Mutating a minibinder against a bacterial biotin/lipoyl-binding protein

Target sequence: MAQEVRLPKLSPSMQEGIVVEWLVREGDTVEAGQPLVQIESDKAVLDVESPTGGRLVRVAQPKGSRVPVGEVLALIE

Starting binder, 87 residues: HLSRKELKKKIIELIEEIFDEYEKKGYKVVKDYEEGETDGFYEASNENHVALISFYLEDAQVFFGKGPPKFLEKKIKRLKELVKELQ

Predicted starting complex, target first:
């Protein structure tokens, strides 16, 4: 079953983030807690970590995307 | 064996307990959560530390930010176990 990884809210006022760089590629095996993607918000660049272990089967938001909070970043199986 | 609804409720209750503990320690707590919903955001801050939990329980996603302070280590561990059961 695929699990969606969504852009979390990283500060009280955050509405969107920018994908700075993906740290893994489609097809990679990832572990829970492993950094997946760097997100730039108004105040900082932070890593979004995988919520689970599995295989990264889809990158939904390429580098440079402006992503609303709660939108899907990736799928993990 | 809890239903998914009961499990989500327990997860939210434990998140609330965690941020009550922060408040008791003098942290300023900010939340963006409405009762009955399954997603939300909690933040605790003081001069030296910011902690947050952001959650999307329909997708079994809970983001924890930096590691917890020692006084919450057991509750955070339990929360992670409950989230894993939801997955």
């Amino acid at each position: 079953m695929a699990q969606e990884v969504r852009l979390p809210k990283l500060s009280p006022s955050m509405q969107e983030g920018i994908v700075v760089e993906w740290l893994v590629r489609e097809g990679d095996t990832v572990e829970a807690g492993q950094p997946l993607v760097q997100i730039e918000s108004d105040k900082a660049v932070l890593d979004v970590e995988s919520p689970t272990g599995g295989r990264l089967v889809r990158v939904a938001q390429p580098k440079g995307s402006r992503v609303p909070v709660g939108e899907v970043l990736a799928l993990i199986e | 064996h809890l239903s998914r609804k009961e499990l989500k409720k327990k997860i939210i209750e434990l998140i609330e307990e965690i941020f009550d503990e922060y408040e008791k320690k003098g942290y300023k707590v900010v939340k963006d959560y409405e009762e009955g919903e399954t997603d939300g955001f909690y933040e605790a801050s003081n001069e030296n530390h910011v902690a947050l939990i952001s959650f999307y329980l329909e997708d079994a996603q809970v983001f924890f930010g930096k590691g917890p302070p020692k006084f919450l280590e057991k509750k955070i561990k339990r929360l992670k176990e409950l989230v894993k059961e939801l997955q």

The site includes the target's loop from P8 to P12, the strand before it and nearby P51. The binder's sheet covers this largely nonpolar patch, with F41 against target K9, S11 and P12, L52 against L10, and F63 against P8 and L10. All structures and binding outcomes here are computed rather than measured.

Each mutant is built on the running best, initially the starting binder, and compared with it. Mutations always refer to binder residues.

Do E23I, F41Y, L52Y and F63K together make this binder stickier to the target? Prediction: No, less sticky. No reliable binding arrangement emerges. E23 has no steady contact to lose, but the other mutations put hydroxyls and a charge where nonpolar side chains meet the target loop. That may be costly, though no single mutation can be blamed.

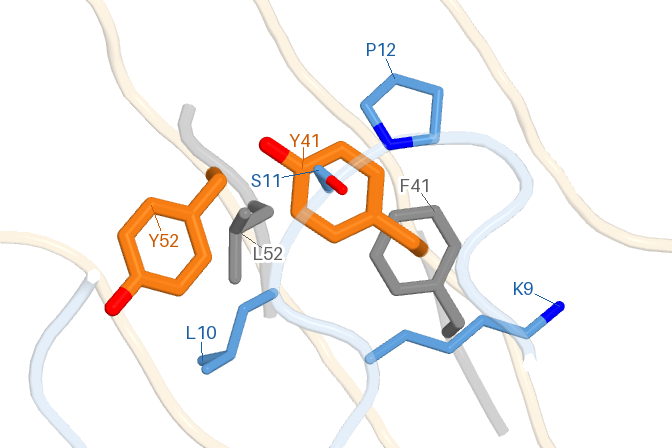
F41Y and L52Y beside target K9 to P12, with old side chains gray, new ones orange and target residues blue. Only one of the repeated predictions is pictured each time, with dashes for its possible hydrogen bonds; the text counts only contacts that most of the models share.

Does E43Q bring about stronger binding than that of the running best? Prediction: No, binding is about the same. Both glutamate and glutamine rest against target P12, so the charge seems to matter little in this arrangement. The mutation is not kept.

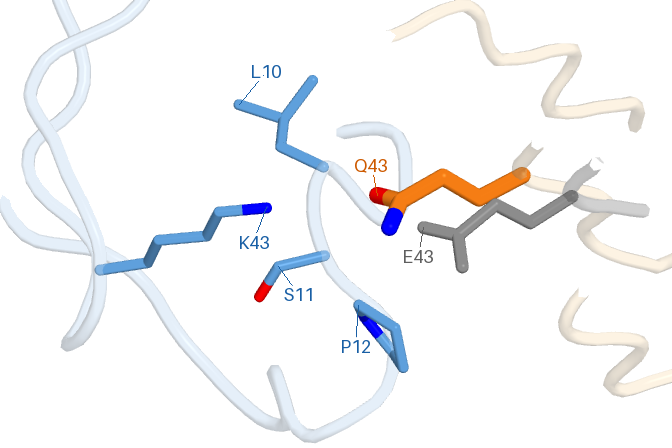
E43Q with target L10, S11, P12 and K43.

Where does D32S belong: stronger binder, weaker binder or no change? Prediction: Weaker binder. D32, on the first strand, forms a salt bridge with target K9. Neutral serine cannot replace that charge pair, which may explain why this mutant's placement is uncertain.

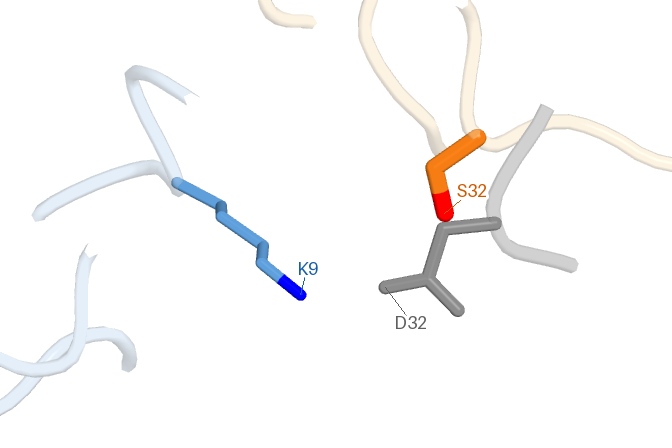
D32S with target K9.

Does S54E make the binder stickier? Prediction: No, less sticky. S54, on the third strand, hydrogen-bonds to the backbone of target K9. Glutamate is probably too long for that spot, and the mutant has no dependable fit.

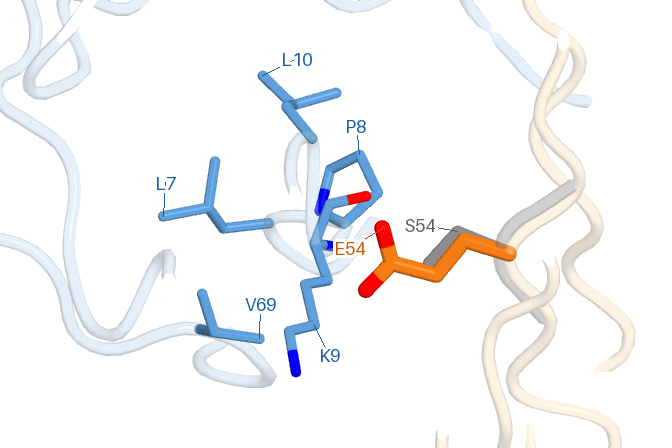
S54E laid onto the earlier design's pose, near target L7 to L10 and V69.

Do K8I, D32S, F41V and L52F bring about stronger binding? Prediction: Yes, far stronger. All four carry forward in the new running best. Where L52 meets only target L10, F52 also reaches L46 and V48, a hydrophobic patch suited to an aromatic ring. The smaller V41 keeps the contacts with target K9, S11 and P12. S32 trades the K9 salt bridge for contact with target P12, while position 8, in the first helix, has no steady contact before or after.

The binder also shifts. Its E43 gains a salt bridge with target K43, its V50 meets target L46, and its Y56 lets go of target R6, L7 and G70. No one mutation can take the credit, but D32S, harmful alone, is evidently tolerable in this company.

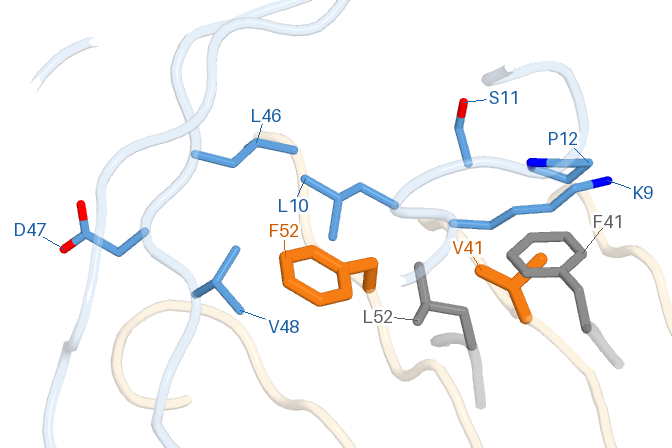
F41V and L52F with target K9 to P12 and L46 to V48.

Does V62I give a stronger binder, a weaker binder or no change? Prediction: A much weaker binder. On the fourth strand, valine and isoleucine both only graze target P51, so the contacts do not explain the loss.

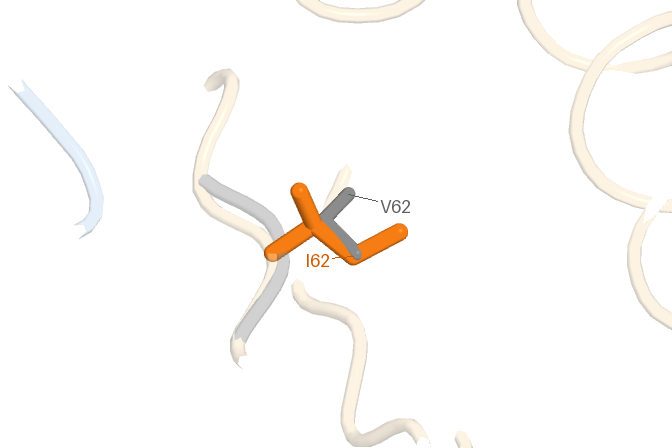
V62I, with no target residue close enough to draw.

Is the binder stickier with F63K? Prediction: No, far less sticky. In the running best, F63 lies against target V5, P8 and P51. Lysine leaves no convincing complex, probably because it brings a charge into this nonpolar cluster.

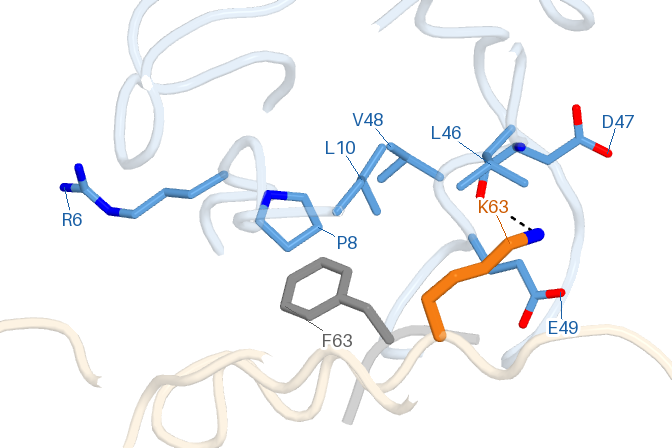
F63K with target R6, P8, L10 and L46 to E49.

Do F52Y, F63K, F64I and G65E strengthen binding? Prediction: No, binding weakens sharply. The mutant cannot be placed reliably. It alters the hydrophobic contacts of F52 and F63, along with F64, whose backbone bonds to target E49, and G65, which brushes acidic target D47 and E49. F63K is damaging alone and may be explanation enough.

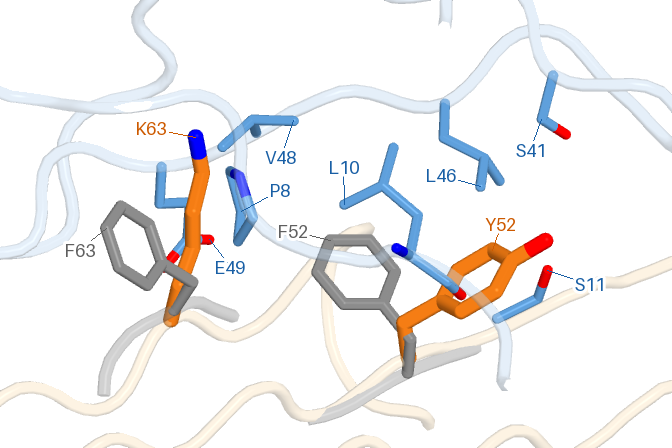
F63K and F52Y laid onto the earlier design's pose, near target P8, L10, L46 and V48.

Which bin fits K31L: stronger, weaker or unchanged? Prediction: Far weaker. K31, on the first strand, hardly reaches target P12, yet with leucine the docking becomes uncertain. So slight a contact does not account for this.

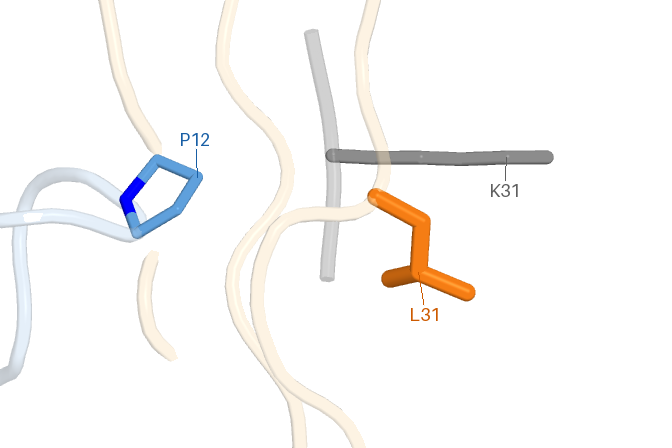
K31L with target P12.

Does S54V make the binder stickier? Prediction: No, much less sticky. Valine lacks the hydroxyl that bonds to the backbone of target K9, and no clear binding mode appears. Together with S54E, this suggests a need for a side chain both small and polar.

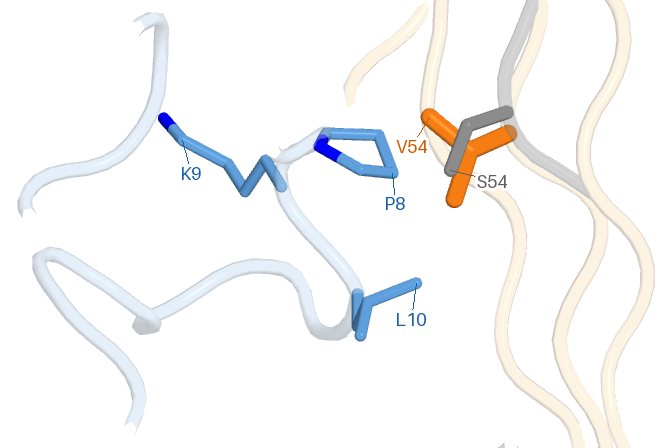
S54V with target P8, K9 and L10.

Does V41Y bring about stronger binding? Prediction: No, binding weakens greatly. On the second strand, tyrosine keeps valine's contacts and adds packing against target L10 and a hydrogen bond to its backbone. Binder E34 also pairs with target K9, and binder Q61 bonds to the backbone of target E4. However, binder S32 loses target P12, and binder E43 loses target K43. The bulky ring may disturb its neighbors' fit more than the new contacts repay.

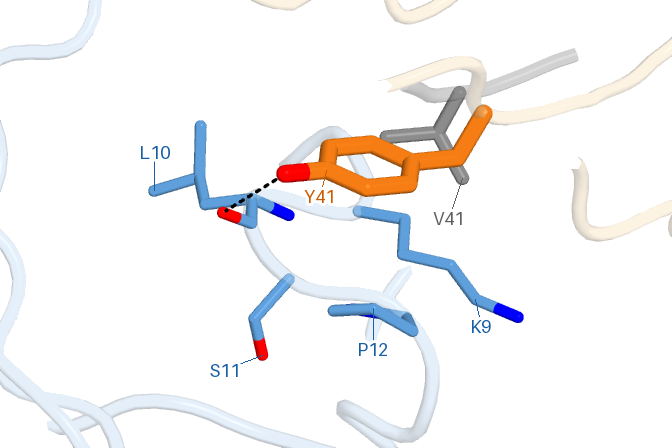
V41Y with target K9 to P12.

Where do V41T, S54F, G67K and K80N together fall: stronger, weaker or unchanged? Prediction: Far weaker. No trustworthy complex emerges. The mutations remove the S54 hydroxyl that holds target K9 and the K80 charge that pairs with target E49, make position 41 more polar, and enlarge a loop glycine that skims E49. Their effects cannot be separated.

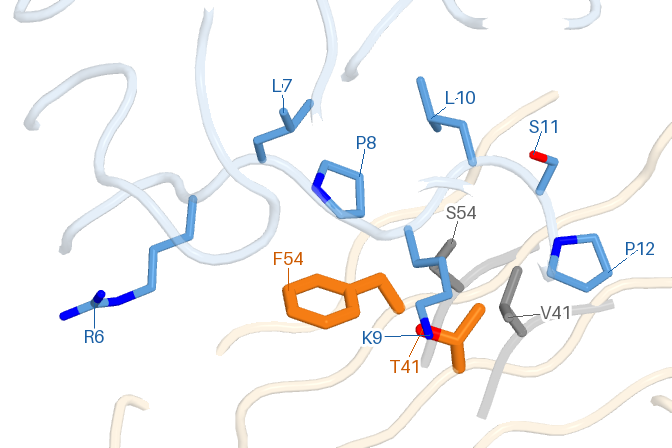
S54F and V41T with target R6 to P12.

Is the binder stickier with F64L? Prediction: No, far less sticky. F64 makes a backbone-to-backbone hydrogen bond with target E49. Leucine could in principle do the same, so this contact does not explain why the mutant's position on the target is unresolved.

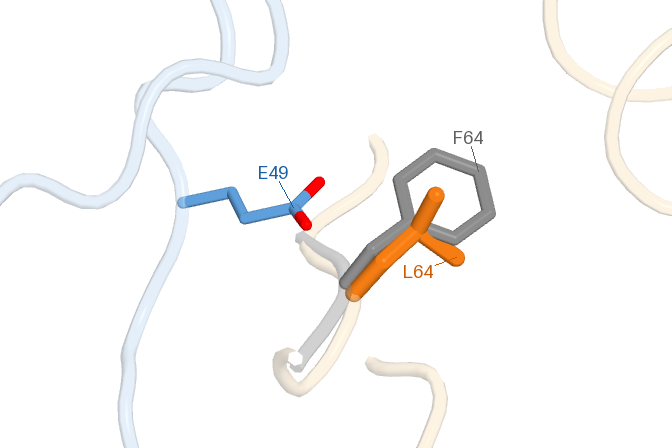
F64L laid onto the earlier design's pose, near target E49.

Does F63W bind more strongly than the running best? Prediction: No, much more weakly. Although tryptophan is aromatic too, the mutant finds no reliable fit. Its double ring may be too large for the space phenylalanine fills among target V5, P8 and P51.

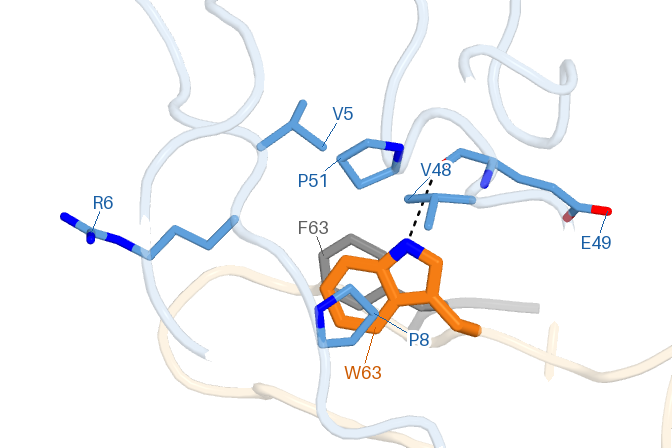
F63W with target V5, R6, P8, V48, E49 and P51.

Does V41S count as a stronger binder, a weaker binder or no change? Prediction: A far weaker binder. Valine sits against target K9, S11 and P12, whereas serine leaves the binder's placement in doubt. It probably offers the loop too little nonpolar surface.

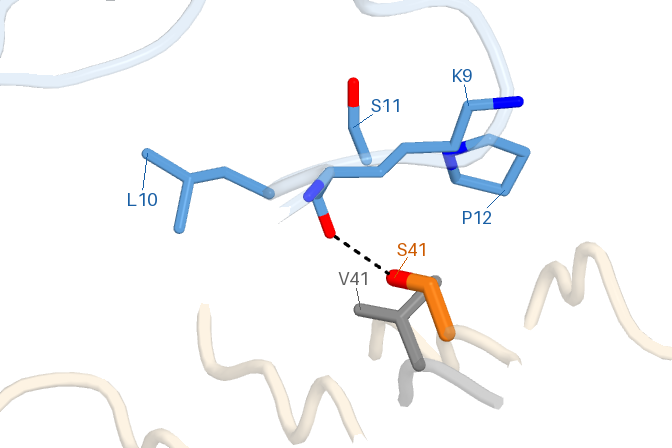
V41S with target K9 to P12.

Does E43I make the binder stickier? Prediction: No, far less sticky. E43, on the second strand, touches target S11 and P12 and forms a salt bridge with target K43. Isoleucine yields no credible arrangement, perhaps because its branched hydrocarbon side chain can make no polar interaction.

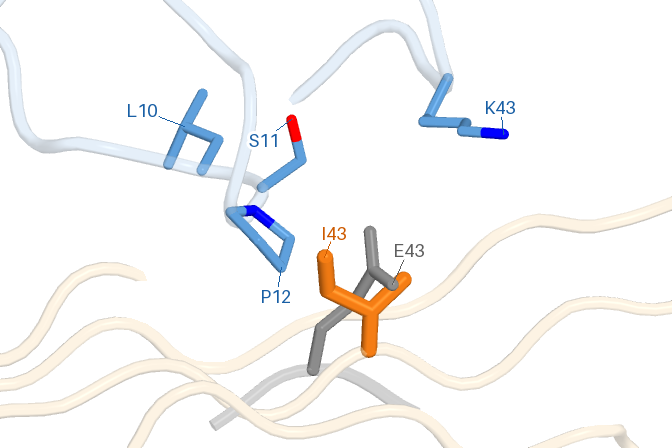
E43I with target L10, S11, P12 and K43.

Does E43Q, made on the present running best, bring about stronger binding? Prediction: Yes, far stronger, and the mutant becomes the running best. Glutamine gives up target K43 and P12, keeps S11 and hydrogen-bonds to the backbone of L10. Binder V41 also gains contact with target L10. An amide can donate a hydrogen bond to a backbone carbonyl, which charged glutamate cannot. The same mutation makes little difference in the starting binder, so its benefit probably depends on the shifted interface.

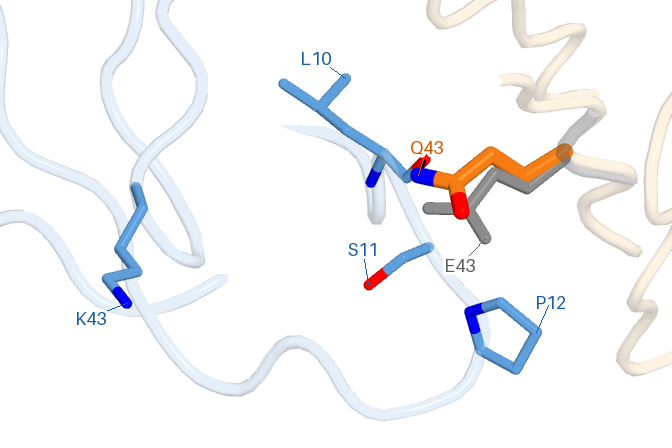
E43Q with target L10, S11, P12 and K43.

The best design overall carries K8I, D32S, F41V, E43Q and L52F. Its interface is modelled with confidence, and its predicted binding is far stronger than that of the starting binder.

Final sequence: HLSRKELIKKIIELIEEIFDEYEKKGYKVVKSYEEGETDGVYQASNENHVAFISFYLEDAQVFFGKGPPKFLEKKIKRLKELVKELQ

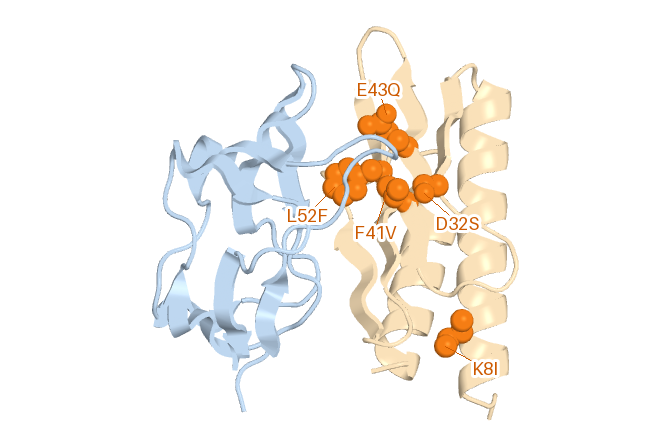
The whole final complex, with the target pale blue, the binder pale orange and side chains that differ from the start as orange spheres.

Against this target, the predictions favor a sheet bearing closely fitted nonpolar side chains: phenylalanine at binder position 52 for target L10, L46 and V48, phenylalanine at 63 for target V5, P8 and P51, and compact valine at 41 for the target loop. They also favor neutral polar groups that bond to that loop's backbone, with binder S54 and Y56 holding target K9 and binder Q43 holding target L10. Target E49 is met by the binder's F64 backbone and K80 charge.

The predictions disfavor charge or extra bulk at binder position 63, tyrosine or serine at 41, glutamate or valine at 54, and isoleucine at 43. They also favor leaving binder K31, V62 and F64 alone, even though those side chains make little direct contact with the target.